# Mutating a helical minibinder against RimM

The target is ribosome maturation factor RimM from a Saprospiraceae bacterium: MDEFIAIGHTQKPHALTGELKVFVEEAYLEDFLQAPMVFLDLKGQKLPFFVEQVRGEGAMIVAFEDINSREDAEKISKKELFIRQQDLIPDTERQLPVKDLEYSDYIGFQIQDTQLGAVGVIEDIAELPQQEMAVVQYKEKEILIPLNQTWIVEVLEQQRIVLMDLPEGLLDL

The starting design is a 79-residue minibinder: QERRRERRFRRLQRRLERNRAYRKLFKDERRELARKIRDAVESGDPDKERIQELMKMLDKFAKKMRKEAKEQEEKEEKQ

The two are predicted to dock like this:
């Protein structure tokens, strides 16, 4: 017997190609993108679908296999989205791959806070078991700033800036 | 907040694209099973035992897919 975990829902069709806007809770986003299949609740049944492509800049736009027209997409619009518990990434397999150090690409970028302005340049990335940390010199002290997806507002690659919305008081400690 | 979710999403999207070839394993077989399941539900009188059997077959392919994708990802990390 499969145990299903609700992770989001499909929204309305996008364009005429069968793509849809899809909401996935942030906690399950990695699982959604790596799962071999996902499930939509259609008429009280959890039915399998396969993600062919994911794209988007503001909203997640998903192409599902065999959903190739707006008419097809409408049939699966506004449906609750699930992943099976057995398809979740086990905690023991959620490693930060050494070769996939996307934050290491930003060594040399300046962290700027939305309220405080310039904070400092990322000199290194410290990898803790649950959190990547930017090593930054701030007011002549070395500090570690969590590279928390919740706090990163935008990465301005041409300007070499990581714009963050840091919790109030973080830098005063 | 939407911008932070977008950045994590793009990072994971790039990872998905790098492993795309492995996600195609058994594609035709699992698509056909999924299609049969969807058709059975749309029939108006779905056979729950038949649907459950089709789901078990699909699960065997999904487990193979994940195992092979994990093995290939580990191999690339060691290079």
């Amino acid at each position: 017997m499969d145990e299903f975990i609700a992770i989001g829902h499909t929204q309305k069709p996008h364009a005429l190609t069968g793509e849809l806007k899809v909401f996935v809770e942030e906690a399950y986003l990695e699982d959604f993108l790596q799962a071999p299949m996902v499930f939509l609740d259609l008429k009280g049944q959890k039915l399998p679908f396969f993600v062919e492509q994911v794209r988007g800049e503001g909203a997640m736009i998903v192409a599902f296999e065999d959903i190739n027209s707006r008419e097809d997409a409408e049939k699966i619009s506004k449906k609750e989205l699930f992943i099976r518990q057995q398809d979740l990434i086990p905690d023991t397999e959620r490693q930060l791959p050494v070769k996939d150090l996307e934050y290491s690409d930003y060594i040399g970028f300046q962290i700027q806070d939305t309220q405080l302005g310039a904070v400092g340049v990322i000199e290194d990335i410290a990898e803790l078991p649950q959190q990547e940390m930017a090593v930054v010199q701030y007011k002549e002290k070395e500090i570690l700033i969590p590279l928390n997806q919740t706090w990163i507002v935008e990465v301005l690659e041409q300007q070499r800036i990581v714009l963050m919305d840091l919790p109030e008081g973080l830098l005063d400690l | 907040q939407e911008r932070r979710r977008e950045r994590r999403f793009r990072r994971l999207q790039r990872r998905l694209e790098r492993n795309r070839a492995y996600r195609k394993l058994f594609k035709d077989e699992r698509r056909e099973l999924a299609r049969k399941i969807r058709d059975a539900v749309e029939s108006g009188d779905p056979d729950k035992e038949r649907i459950q059997e089709l789901m078990k077959m699909l699960d065997k392919f999904a487990k193979k897919m994940r195992k092979e994708a994990k093995e290939q990802e580990e191999k690339e990390e060691k290079q």

The binder's first helix lies against target L29, L33 and V54, with the acidic E26 and E30 nearby. Its second and third helices cover target M37, F39, L47, P48 and F50, and form salt bridges with E65, D66, R84, D87 and E93.

Binding effects are judged from computed structures of the complex, and nothing is measured. Every mutation is made in the binder, and each mutant is compared with the baseline, the best design so far.

## 1. K78R

K78, near the end of helix 3, has no stable contact with the target. The predicted outcome of changing it to arginine is no change in binding.

R78 also stays clear, probably too remote to matter. The starting design remains the baseline.

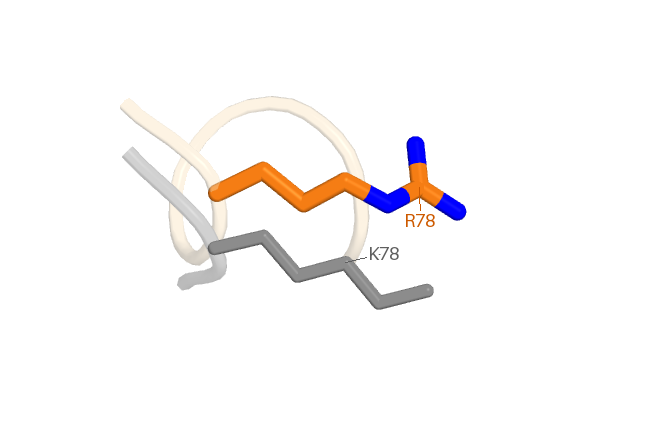
K78R, with the old side chain in gray and the new in orange; target residues, blue in these close-ups, are too distant to appear. Dashes in these pictures mark polar contacts in a single prediction; the description keeps to bonds found in a majority of the models.

## 2. R7Q/E42L

Neither R7 in helix 1 nor E42 in helix 2 holds on to the target. The R7Q/E42L change is predicted to be neutral for binding.

Q7 finds no partner, while L42 rests against target L47. Binder L12 and Q13 each lose a packing contact, which may offset that gain. Neither mutation is kept.

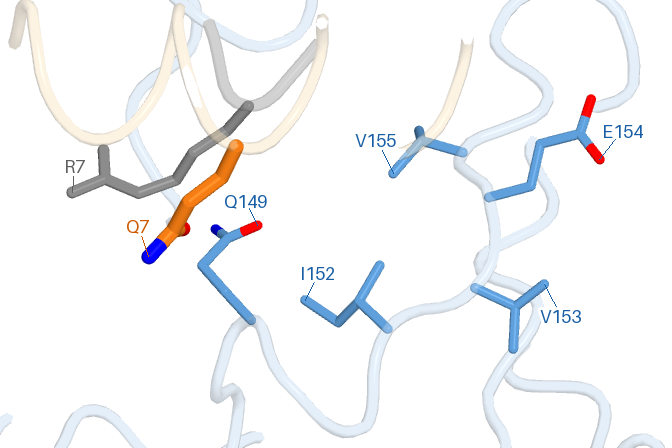
R7Q beside target Q149, I152 and V153.

## 3. Q1S

Q1, at the N-terminus, has no regular partner on the target. With Q1S installed, the design is expected to be an equivalent binder.

S1 hydrogen-bonds to target E102, but a bond from a flexible chain end may be worth little. The baseline stands.

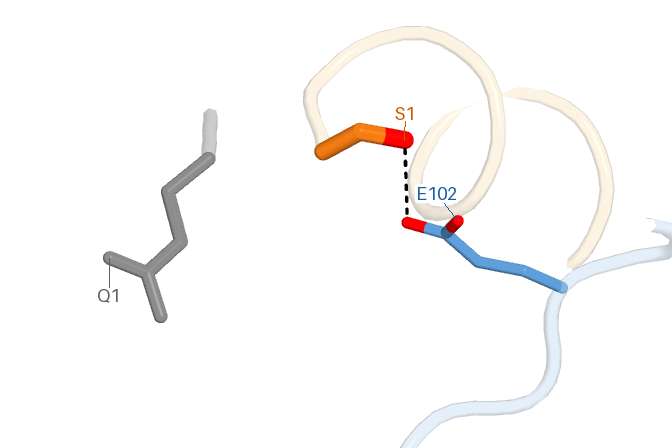
Q1S near target E102.

## 4. R8T/E76D

R8 in helix 1 forms a salt bridge with target E26, whereas E76 in helix 3 makes no lasting contact. Modelling places R8T/E76D level with the baseline.

Neither new residue engages the target, so the E26 bridge seems dispensable in this pose. The pair is dropped.

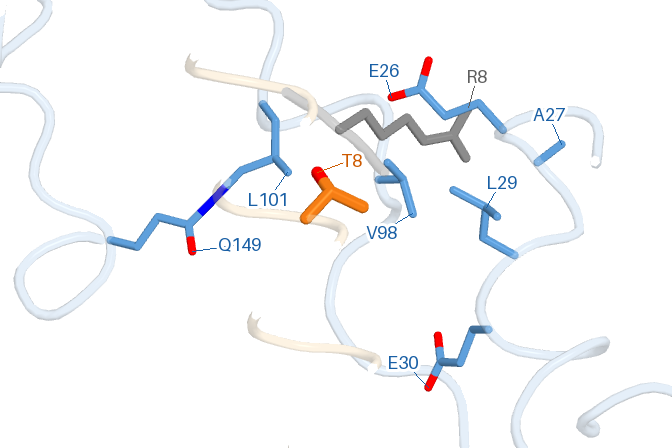
R8T among target E26, L29 and E30.

## 5. R4K

R4 in helix 1 has no consistent target contact. Replacing it with lysine brings no predicted change in binding.

K4 keeps the positive charge and likewise finds no partner, which may explain the tie. The baseline is unchanged.

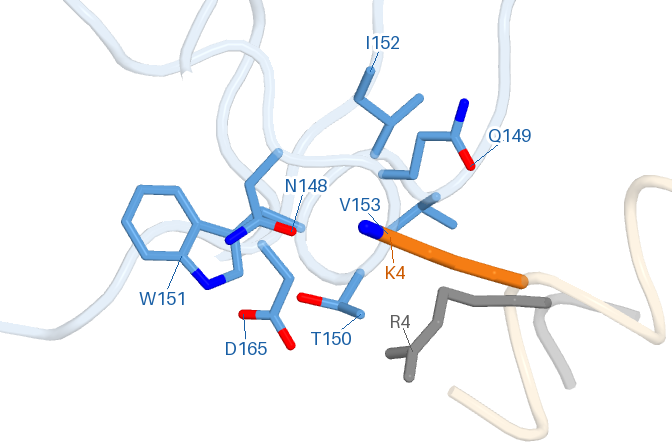
R4K near target Q149, T150 and W151.

## 6. R3H/R15Q

In helix 1, R3 is unengaged and R15 forms a salt bridge with target E30. The double change is computed to be neutral for binding.

H3 stays unengaged, while Q15 hydrogen-bonds to target Q34, so one polar contact plausibly substitutes for another. Neither mutation is retained.

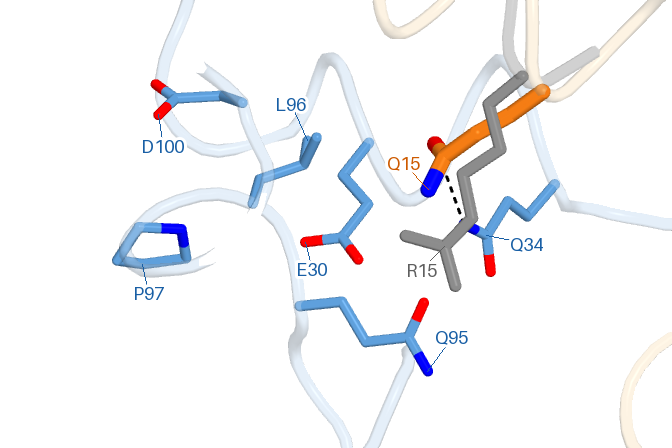
R15Q beside target E30, Q34 and Q95.

## 7. R38Y

R38 in helix 2 leans on target L47 and hydrogen-bonds to the P48 backbone. With R38Y installed, the design is predicted to bind equally well.

Y38 preserves both contacts and adds target F49, but the pose moves and binder R35 loses its salt bridge to target D66. Gains and losses may cancel, and R38 stays.

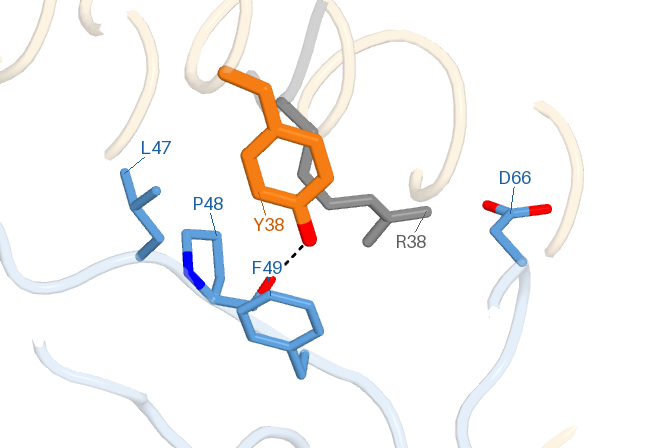
R38Y against target L47, P48 and F49.

## 8. R5Y

R5 in helix 1 only grazes target E26. The prediction for R5Y puts it on a par with the baseline.

Y5 lies against target E26 and L29 and hydrogen-bonds to the V24 backbone. These added contacts do not explain the tie, and the mutation is set aside.

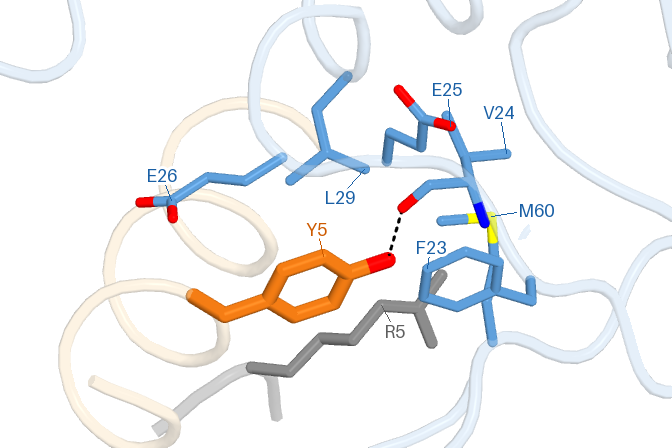
R5Y beside target V24, E26 and L29.

## 9. R11K

R11 in helix 1 lies along target E102 and forms a salt bridge with it. When it becomes lysine, the computed outcome is unchanged binding.

The binder repositions and K11 has no stable contact, suggesting that the bridge contributes little. The baseline holds.

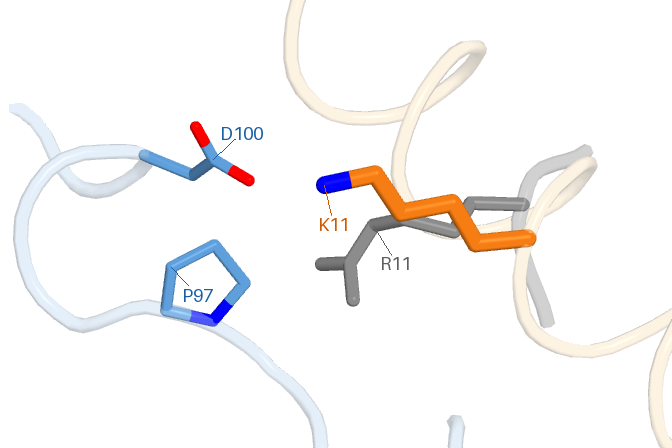
R11K near target P97 and D100.

## 10. R11N

Asparagine now replaces the same R11, the partner of target E102. This change is also predicted to be neutral.

The pose moves, and N11 merely brushes target Q149. Together, the two mutants suggest that position 11 needs neither length nor charge here. R11 remains.

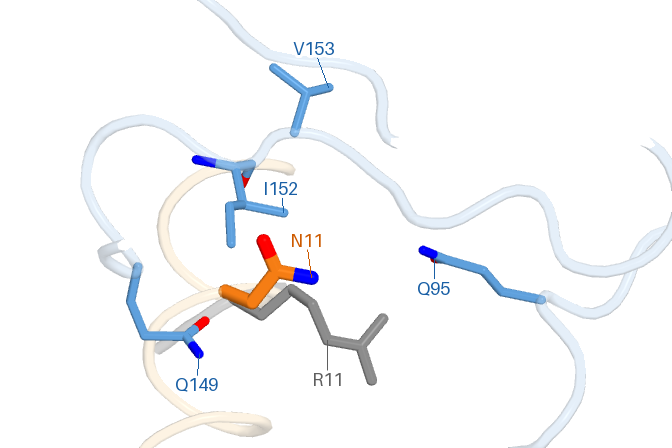
R11N near target Q95, Q149 and I152.

## 11. K70R

K70 in helix 3 forms a salt bridge with target E93. Carrying K70R, the design is modelled as an equivalent binder.

The pose changes and R70 fails to hold the bridge. Exposed charge pairs compete with water, which may make this one cheap to lose. The mutation is not adopted.

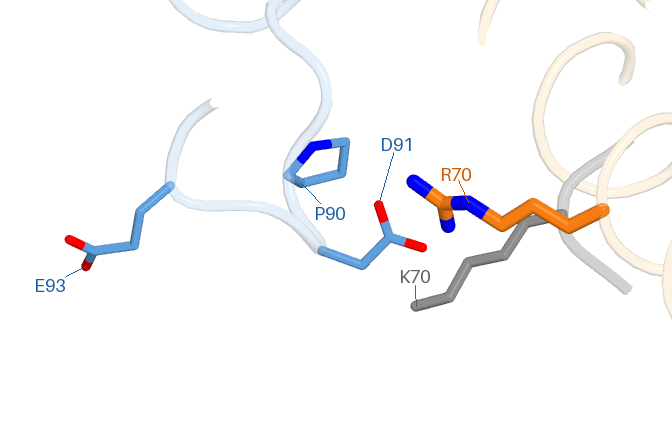
K70R near target P90, D91 and E93.

## 12. R3I/E6D

In helix 1, R3 has no firm contact and E6 sits against target E57. Computation places R3I/E6D level with the baseline.

I3 skims target Q149, and D6 hardly reaches E57. In the altered pose, binder F9 and L12 lose some packing while N19 gains a hydrogen bond to the target L33 backbone, possibly compensating. The starting design is still the baseline.

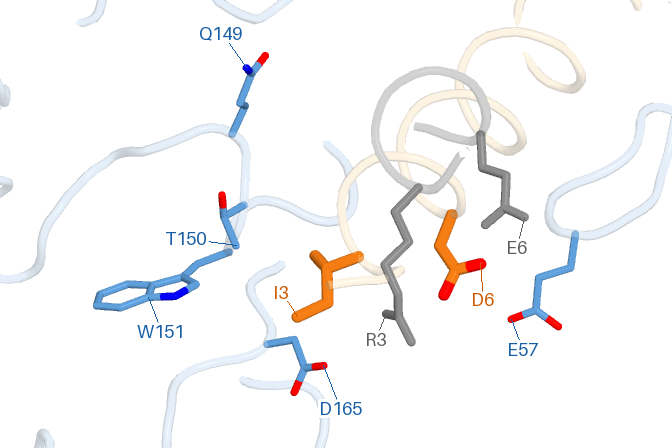
R3I/E6D with target E57, Q149 and T150.

## 13. L16F

L16 in helix 1 sits against target L33 and V54. The predicted outcome of changing it to phenylalanine is a large improvement.

The pose adjusts, and F16 keeps both partners while adding target V51, E52 and Q53. Its broad, flat ring probably covers surface between the target's helix and strand that leucine leaves unfilled. L16F becomes the baseline.

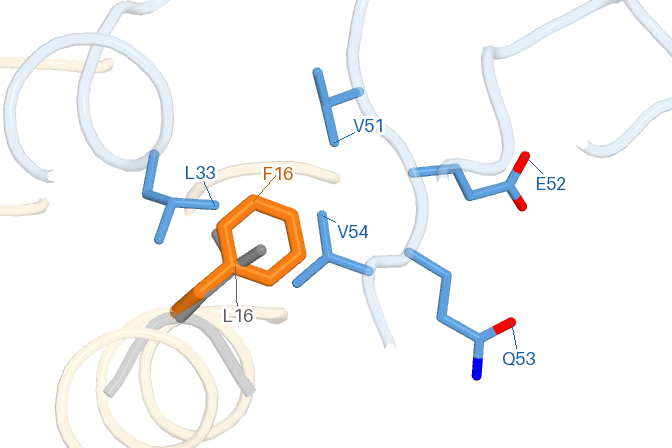
L16F against target L33 and V51 through V54.

## 14. Q1S

Q1S is now made in the L16F background, where Q1 again has no regular partner. The change is predicted to help binding.

S1 makes no stable contact, so it offers no direct explanation. Nearby, binder R3 gains a hydrogen bond to the target P129 backbone, and R4 gains a salt bridge to target E26 and packing against L101. The start of the helix may simply settle better. Q1S/L16F becomes the baseline, showing that a mutation's effect can depend on its background.

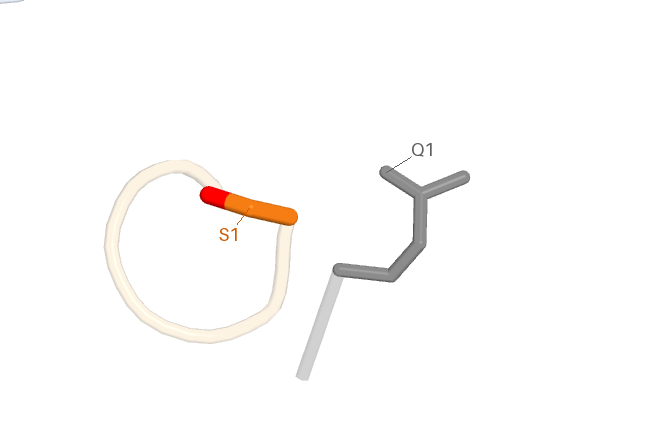
Q1S, with no target residue close enough to be drawn.

## 15. F16I/R31K

F16 spans target L33 and V51 through V54, while R31 in helix 2 packs and forms a salt bridge with target D66. With F16I/R31K installed, the design is expected to be a far inferior binder.

I16 reaches only L33, whereas K31 preserves the D66 bridge. Binder R3, R4 and R7 also lose polar contacts. Given the L16F result, removing the ring is the likelier cause, although this pair cannot isolate it. Both mutations are discarded.

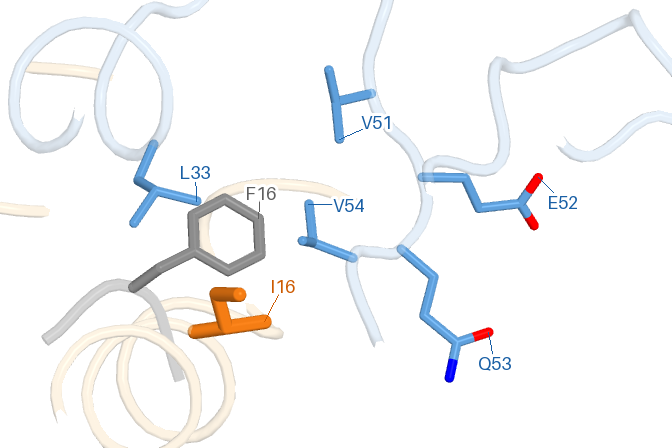
F16I beside target L33 and V51 through V54.

## 16. R14Y/R30G

R14 in helix 1 lightly touches target Q149. R30 in helix 2 lies on target F50 and forms a salt bridge with E65. Modelling places R14Y/R30G far below the baseline.

Y14 meets target V153, but G30 loses the bridge and scarcely reaches F50. Glycine also tends to destabilize helices, making R30G a plausible cause, though R14Y may contribute. The baseline stays Q1S/L16F.

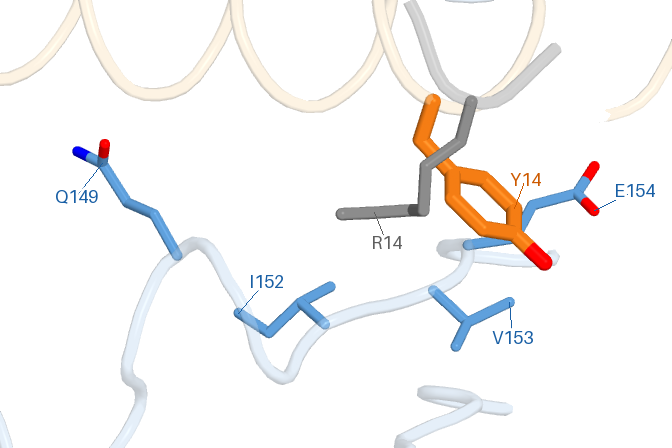
R14Y near target Q149, I152 and V153.

## 17. A34T/I37M

In helix 2, A34 makes only glancing contact with target F50 in the baseline, and I37 rests on target P48. The predicted outcome of A34T/I37M is an improvement.

T34 sits against F50, and binder M37 maintains the P48 contact. Binder V41 gains packing with target K43, and binder M55 and A62 with the target's own M37, although two hydrogen bonds are lost elsewhere. A closer fit over this nonpolar patch is the likely reason, but neither mutation can be credited alone. Both are kept.

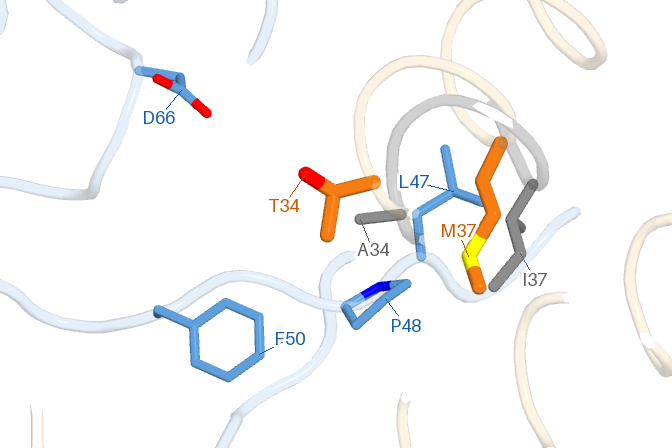
A34T/I37M beside target L47, P48 and F50.

## The resulting design

The best design carries Q1S/L16F/A34T/I37M and is predicted to bind far better than the start: SERRRERRFRRLQRRFERNRAYRKLFKDERRELTRKMRDAVESGDPDKERIQELMKMLDKFAKKMRKEAKEQEEKEEKQ

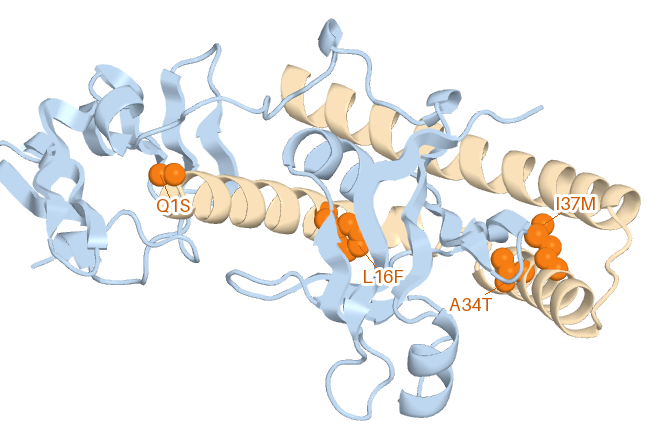
The final complex, with the target pale blue, the binder pale orange and the mutated side chains as orange spheres.

## What RimM wants from a binder

The predictions favor close packing on two patches. On the first, binder F9 and L12 cover target L29 and its neighbors, while position 16 does best with an aromatic ring spanning target L33 and V51 through V54. On the second, binder T34 and M37, favored as a pair, join the nonpolar M55 and L58 over target M37, F39, P48 and F50.

Around these patches, the models pair basic binder residues with target acids: R4 with E26, R15 with E30, R30 with E65 and R31 with D66. R30 also offers a long side chain to target F50. Serine at binder position 1 is favored only once F16 is present. In the starting background, the salt bridges from binder positions 8, 11, 15 and 70 can be lost without a predicted penalty, and extra contacts at 5, 38 and 42 bring no net gain.

The predictions argue against shrinking binder F16 to an aliphatic residue or stripping R30 to glycine, though both large losses come from double mutants.